Designing a minibinder for a cyanobacterial response regulator

The starting design is a 63-residue minibinder that lays two helices against a response regulator from Cyanophyceae. That protein has CheY-like receiver, AAA-type ATPase and DNA-binding domains, and the sequence used here may be just one domain. All structures and binding effects below are computed, and none has been measured.

Target: MALRRILLIEHDEEIREVLRICLRYLAGWDVVSFGSPQESLDAIVSERPDAILLDTFLLKADSLGFVQKILGQTLQSNALTQSVPILLITDKASWFTKEQLCSLGIQGAIAKPFDPVTLPSQIAQILGWHQES

Starting design: MRRRRSRRALRALLIAIVLAAAAILRSKSFDGSPEHARKIARFRDLFYAFWGRYYDHYYRRAI

The two are predicted to dock like this:
């Protein structure tokens, strides 16, 4: 089973812990978490996450700016052609079409409330990760 | 009426539900039968119920 590292950005510290426990204990993924996008920028380089899970609750107006900043920093700090994929987890998931997400460089969006049983498989499916049971 | 203690209690309940579901799903006896599916659905329903209380009480007020 391959270990994955998720960089989680979630403002609410209690929900942040619920998400961390969910991903760690249902998928075995390592989670590095932050309360704000600004706090996470250096960690994208140093932690080398396999994906970013971004809650847009507090960053509605800045969601595009954050994604563009992350994409730019990932490309600058990694000479490879690959960027770290970004997923949203948000109570506003229905506000975004697949076309809008694609144009922003976002791989998908997961609705809150999330199903804790299927959350890791939802993430893996969106990202094309192979999960063996 | 909101208390810091009740936020932590709701979080603890959400985490307990996740850990219980994880234990069921990782059991060697889990087979995806209708009975196992119903048990997992009960954990999911409980999670959604406590999430709704947490979100309505703490998230919406932040907006």
């Amino acid at each position: 089973m391959a270990l994955r590292r998720i960089l989680l950005i979630e403002h609410d510290e209690e929900i942040r812990e619920v998400l961390r426990i969910c991903l760690r204990y249902l998928a075995g993924w390592d989670v590095v978490s932050f309360g704000s996008p600004q706090e996470s920028l250096d960690a994208i380089v140093s932690e080398r996450p396999d994906a970013i899970l971004l809650d847009t609750f507090l960053l509605k107006a800045d969601s595009l700016g954050f994604v563009q900043k992350i994409l730019g920093q990932t490309l600058q700090s990694n000479a490879l052609t690959q960027s770290v994929p970004i997923l949203l987890i948000t109570d506003k998931a229905s506000w975004f079409t697949k076309e809008q997400l694609c144009s922003l460089g976002i791989q998908g969006a997961i609705a809150k409330p999330f199903d804790p049983v299927t959350l890791p498989s939802q993430i893996a499916q969106i990202l094309g990760w192979h999960q063996e049971s | 009426m909101r208390r810091r203690r009740s936020r932590r209690a709701l979080r603890a309940l959400l985490i307990a539900i996740v850990l219980a579901a994880a234990a069921i799903l990782r059991s060697k006896s889990f087979d995806g039968s209708p009975e196992h599916a119903r048990k997992i659905a009960r954990f999911r329903d409980l999670f959604y119920a406590f999430w709704g209380r947490y979100y309505d009480h703490y998230y919406r007020r932040a907006i």

The binder's first helix runs along a target helix, from acidic E14 and E17 to hydrophobic V18, I21, Y25 and L26. Its second helix sets aromatic side chains against the target's K112 to V117 loop and reaches across to D12 and F57. Each mutant is built on, and compared with, the working design, the best so far. Mutations always name binder residues.

What does R11→M + R26→L do in the first helix? Prediction: binding is sharply reduced, and no reliable pose emerges. Binder R11 ordinarily forms a salt bridge with target E14, while binder R26 hydrogen-bonds to the backbone of target Y25. Neither hydrophobic replacement can supply those bonds, though their separate costs are unknown.

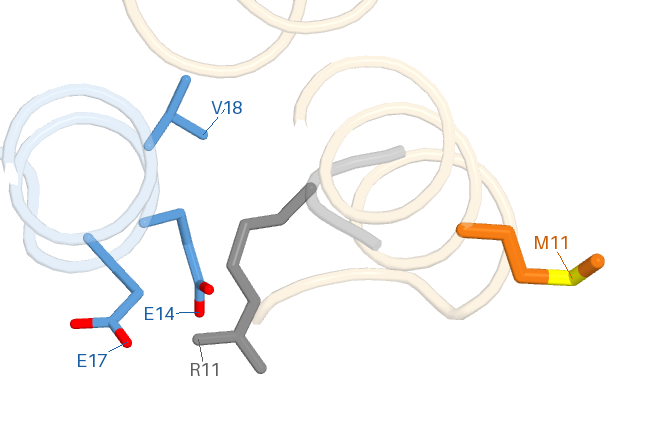
R11→M overlaid on the earlier pose near target E14, E17 and V18, with the old side chain gray, the new one orange and target residues blue. Dashes in these pictures mark polar contacts in a single prediction; the text follows the consensus of the predictions, so the two can differ.

How does R44→F fare in the second helix? Prediction: it is strongly disfavored, leaving the binder's placement uncertain. The arginine lies against target D115 and pairs with its charge. Phenylalanine offers a carboxylate no such partner, which probably explains why this lone change costs so much.

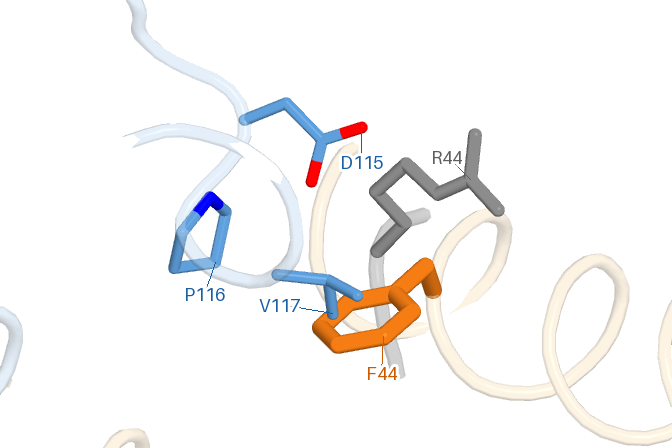
R44→F overlaid on the earlier pose beside target D115, P116 and V117.

What about R26→I + Y48→D + W51→Q? Prediction: the complex is greatly destabilized and has no dependable pose. Binder Y48 and W51 together cover target K112 through D115, and W51 also touches target I15. Smaller polar residues plausibly strip away that cover and put an acid near target D115, but the loss of binder R26's hydrogen bond may contribute too.

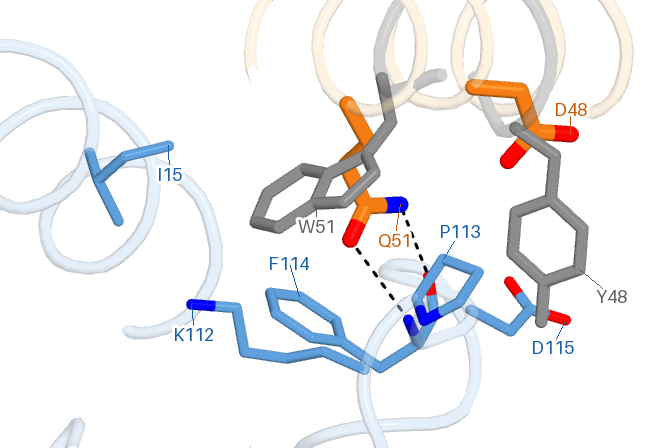
W51→Q and Y48→D with target I15 and K112 through D115.

Where does F47→Y + I63→Q lead? Prediction: the pair is highly deleterious, and the binding mode is unresolved. Binder F47 sits among target V18, F114 and P116, and the terminal I63 rests on target F57. Both mutations bring polar groups to nonpolar contacts, so either could be responsible.

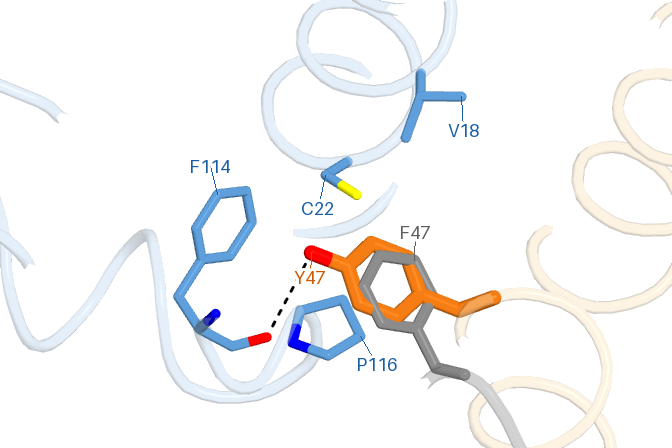
F47→Y among target V18, C22, F114 and P116.

How does the complex respond to A22→M + W51→S? Prediction: binding falls steeply, with no trustworthy pose. Binder A22 lies against target L26, where methionine might be crowded. Serine, meanwhile, cannot span the surface that tryptophan covers from target I15 to F114. This fits a need for bulk at binder position 51 without isolating it.

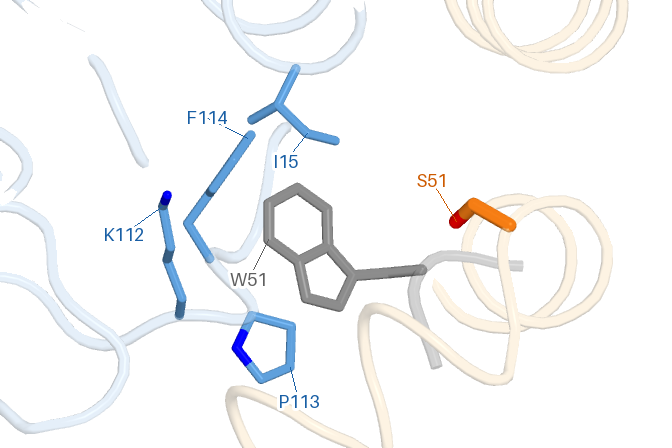
W51→S overlaid on the earlier pose near target I15, K112, P113 and F114.

What happens with R11→L alone? Prediction: binding is reduced. Leucine still touches target E14, but gives up the salt bridge and the contact with target E17. Binder R7 picks up a bridge to E14, apparently without making up the difference. This acidic patch seems to prefer a long, positive side chain.

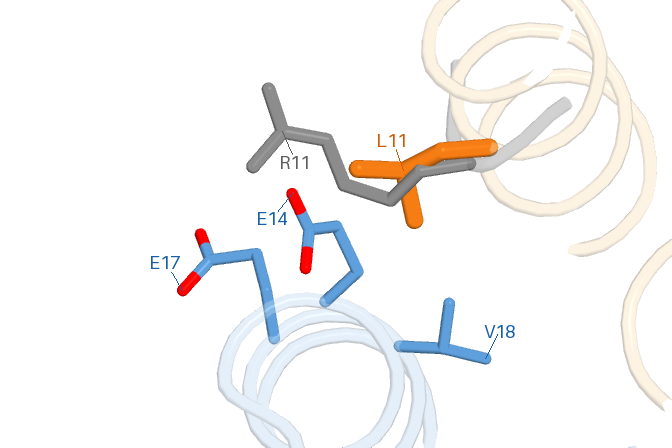
R11→L beside target E14, E17 and V18.

And A21→L, further along that helix? Prediction: the calculation favors it, and it becomes the working design. Alanine only grazes target V117, whereas leucine reaches both P116 and V117. Filling that hydrophobic space seems to outweigh the contacts lost between binder A22 and target L26 and between binder I40 and target V117.

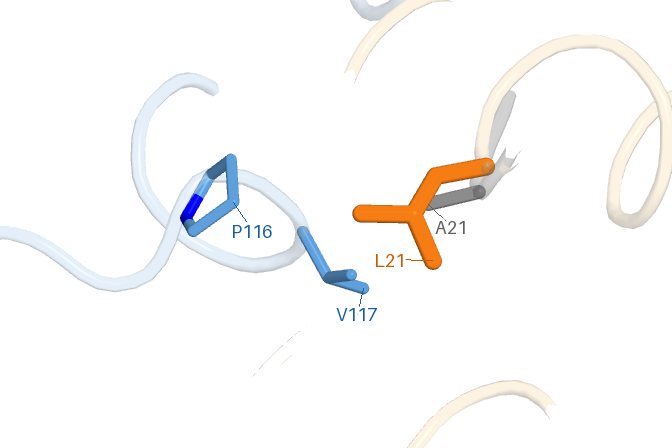
A21→L next to target P116 and V117.

Does swapping isomers with I15→L matter? Prediction: the swap destabilizes the complex. Either side chain meets target E17, V18 and I21, so the cause may lie in the neighbors. Binder R11 loses target E17 and binder V18 loses target L26, although binder A22 regains L26. The different branching may unsettle the fit of the helix.

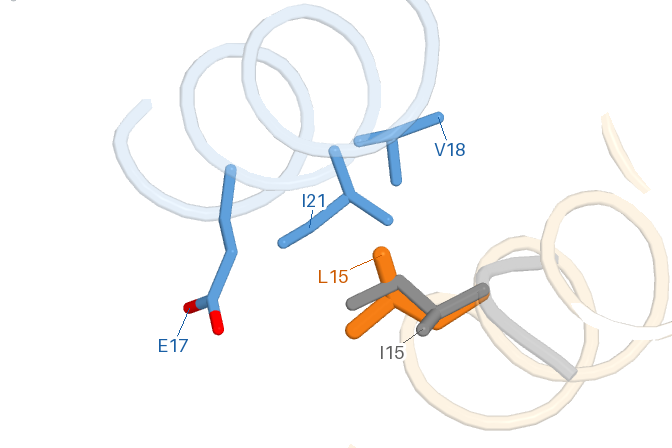
I15→L against target E17, V18 and I21.

What comes of L14→M + Y58→K, one in each helix? Prediction: binding is improved, and both mutations enter the working design. Methionine keeps leucine's contact with target V18. Lysine replaces a tyrosine that hardly reaches target F57 and forms a salt bridge with target D12. That charge pair is an appealing explanation, but the methionine may share the credit.

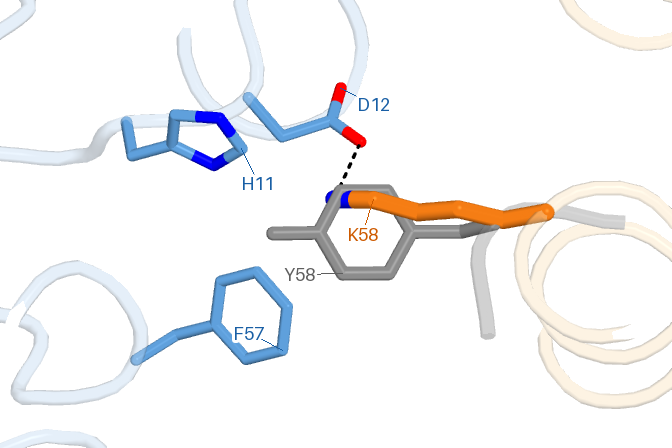
Y58→K near target H11, D12 and F57.

What is the effect of R5→E + S6→K + L19→K? Prediction: the set is beneficial and is carried forward. Binder positions 5 and 6 make no lasting target contact before or after. K19 lies on target I21 and Y25 as leucine did, presumably using its hydrocarbon stem. Elsewhere, binder R11 touches target E17 and binder K58 settles against target D12, while binder Y48 loses a hydrogen bond to the backbone of target D115. These shifts do not single out a cause.

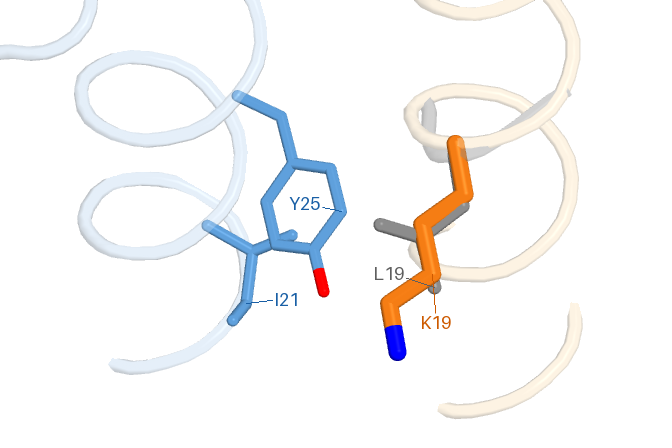
L19→K alongside target I21 and Y25.

How does Y48→F + F50→V compare? Prediction: binding is essentially unchanged, so the working design stays. Phenylalanine covers target P113, F114 and D115 just as tyrosine does, and binder position 50 has no steady partner on the target with either residue.

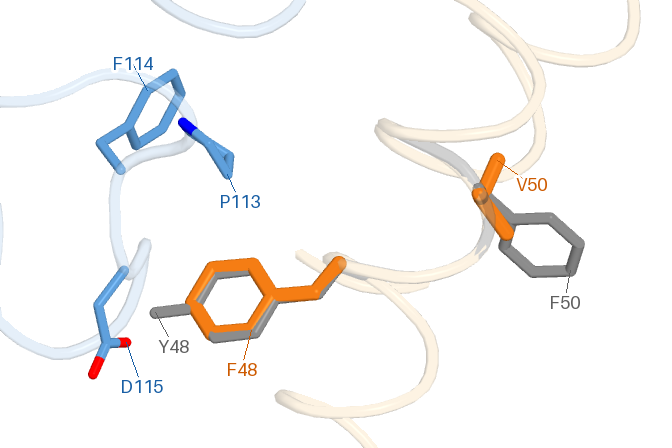
Y48→F and F50→V with target P113, F114 and D115.

What follows from S29→R + Y48→F + Y54→H? Prediction: the combination is neutral and is not kept. Binder loop position 29 stays clear of the target, and F48 keeps its contacts. Histidine preserves tyrosine's hydrogen bond to target D12 and its contacts with target E14 and I15, though it no longer packs against D12. The salt bridge to target E14 passes from binder R11 to R7.

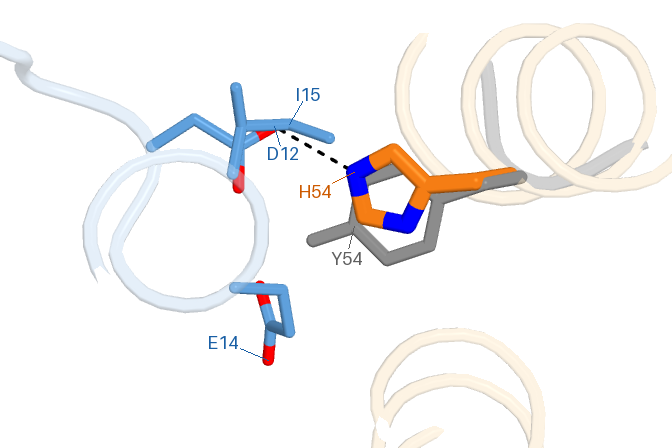
Y54→H beside target D12, E14 and I15.

And Y48→F by itself? Prediction: the calculation has no real preference, and tyrosine stays. The ring still lies across target P113, F114 and D115, which suggests that the hydroxyl adds little in this design.

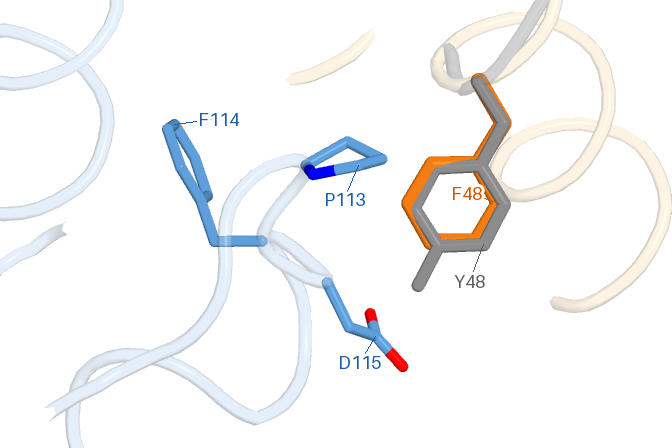
Y48→F over target P113, F114 and D115.

What does V18→I + S27→E + G52→D bring? Prediction: the complex is about as stable as before, and the set is left behind. Isoleucine retains valine's contacts with target I21, C22 and L26 and also reaches target V18. Neither new acid engages the target. An added contact need not mean better predicted binding.

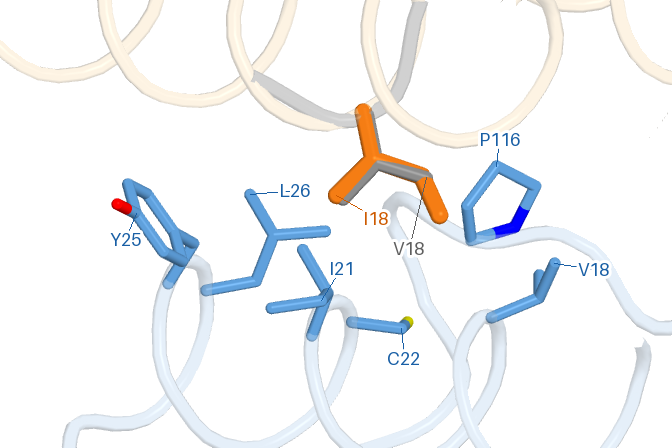
Binder V18→I among target V18, I21, C22, Y25, L26 and P116.

Does A23→E shift the balance? Prediction: it is neutral, and is not adopted. Neither alanine nor glutamate holds a contact with the target from this first-helix position, so the new charge presumably just meets solvent.

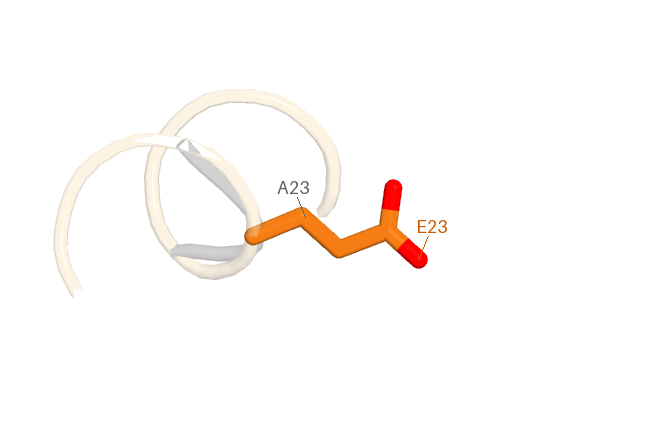
A23→E, with no target residue close enough to draw.

What about K39→Q in the second helix? Prediction: binding stays about level, and the working design keeps its lysine. Both residues are off the interface, so removing this charge breaks no pairing with the target.

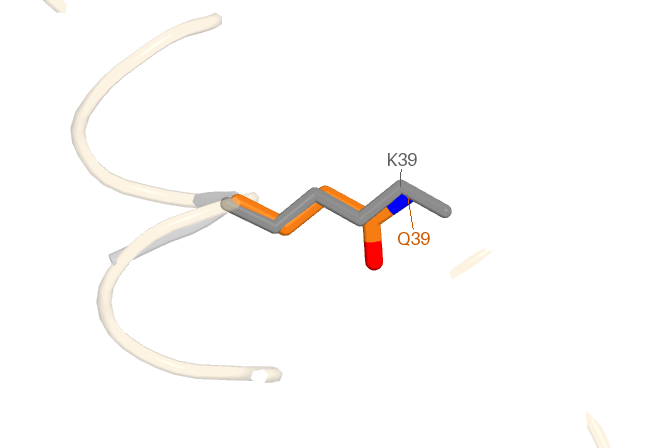
K39→Q, with no target residue near enough to show.

How does L21→V + R26→Y + Y54→R turn out? Prediction: it is heavily disfavored, with no credible pose. Valine has less reach toward target P116 and V117, and tyrosine may not reproduce arginine's bond to the backbone of target Y25. Arginine at binder position 54 could pair with target D12, but removes the ring lying on target E14 and I15. The blame cannot be divided.

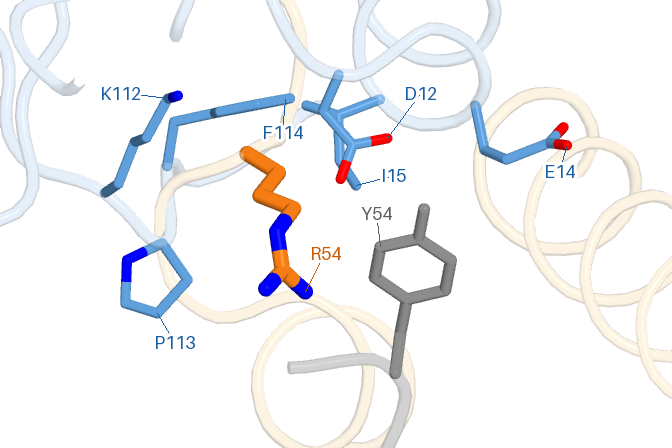
Y54→R overlaid on the earlier pose near target D12, E14, I15 and K112 through F114.

What does M14→S do? Prediction: this single mutation is severely deleterious, and the binder finds no convincing placement. Methionine, like leucine before it, rests on target V18. Short, polar serine probably leaves that hydrophobic spot uncovered, and it is also a poorer helix former.

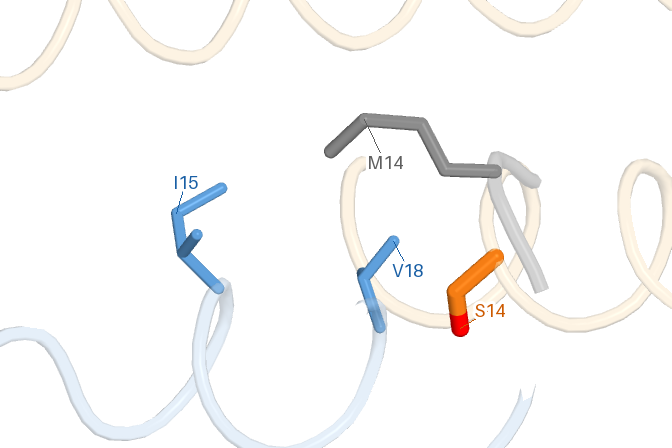
M14→S overlaid on the earlier pose near target I15 and V18.

What results from R8→T + F47→L + Y54→F? Prediction: binding is greatly reduced. The binder shifts on the target. Its L47 keeps target P116 but loses V18 and F114, and its F54 cannot hydrogen-bond to target D12. Binder T8 bonds to target E14, which arginine only brushed, yet several hydrophobic contacts along the first helix disappear. The smaller side chain, the missing hydroxyl or both may drive the decline.

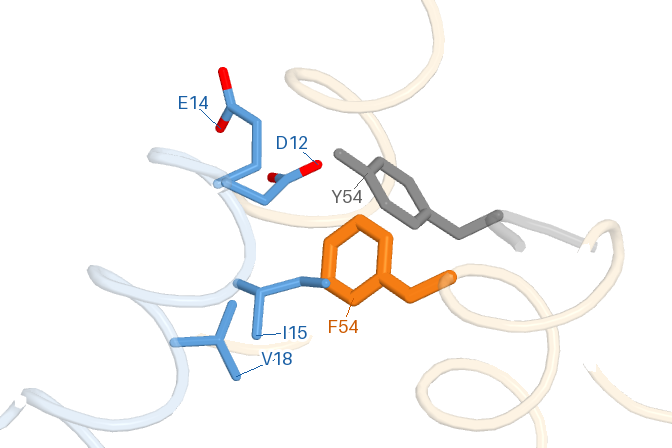
Y54→F near target D12, E14, I15 and V18.

The best design overall carries R5→E + S6→K + L14→M + L19→K + A21→L + Y58→K. Its predicted binding is much improved over the start, and its interface is modelled with confidence.

Final design: MRRREKRRALRALMIAIVKALAAILRSKSFDGSPEHARKIARFRDLFYAFWGRYYDHKYRRAI

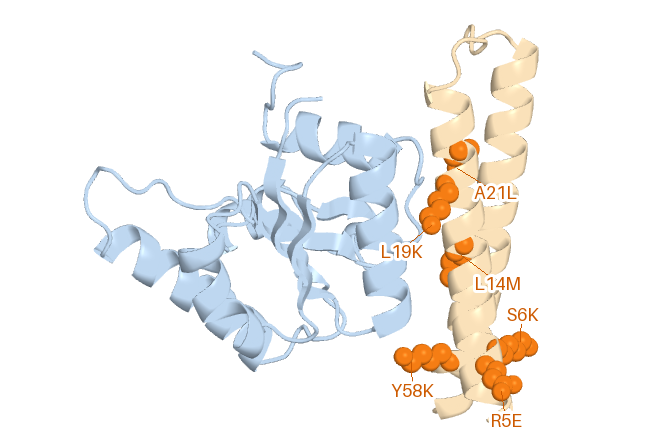
The final complex, with the target pale blue, the binder pale orange and side chains that differ from the start as orange spheres.

What, then, does this target want? The predictions favor a hydrophobic core bordered by positive charges. On the binder's first helix, that means methionine or leucine at 14, isoleucine at 15, valine or isoleucine at 18, and leucine at 21 to reach target P116 and V117. On the second, they favor keeping F47, W51 and an aromatic ring at 48 against the target loop, although the evidence for 47 and 51 comes only from combined mutations.

Around that core, the favored design pairs binder R11 with target E14, R44 with target D115 and K58 with target D12. With less certainty, the predictions support keeping binder R26 for the backbone of target Y25, and a hydrogen-bonding ring, tyrosine or histidine, at binder position 54. They disfavor making binder R11 or R44 hydrophobic, shrinking core side chains or making them polar, and even exchanging isoleucine for leucine at 15. Binder positions away from the interface, such as 23 and 39, appear to leave more freedom.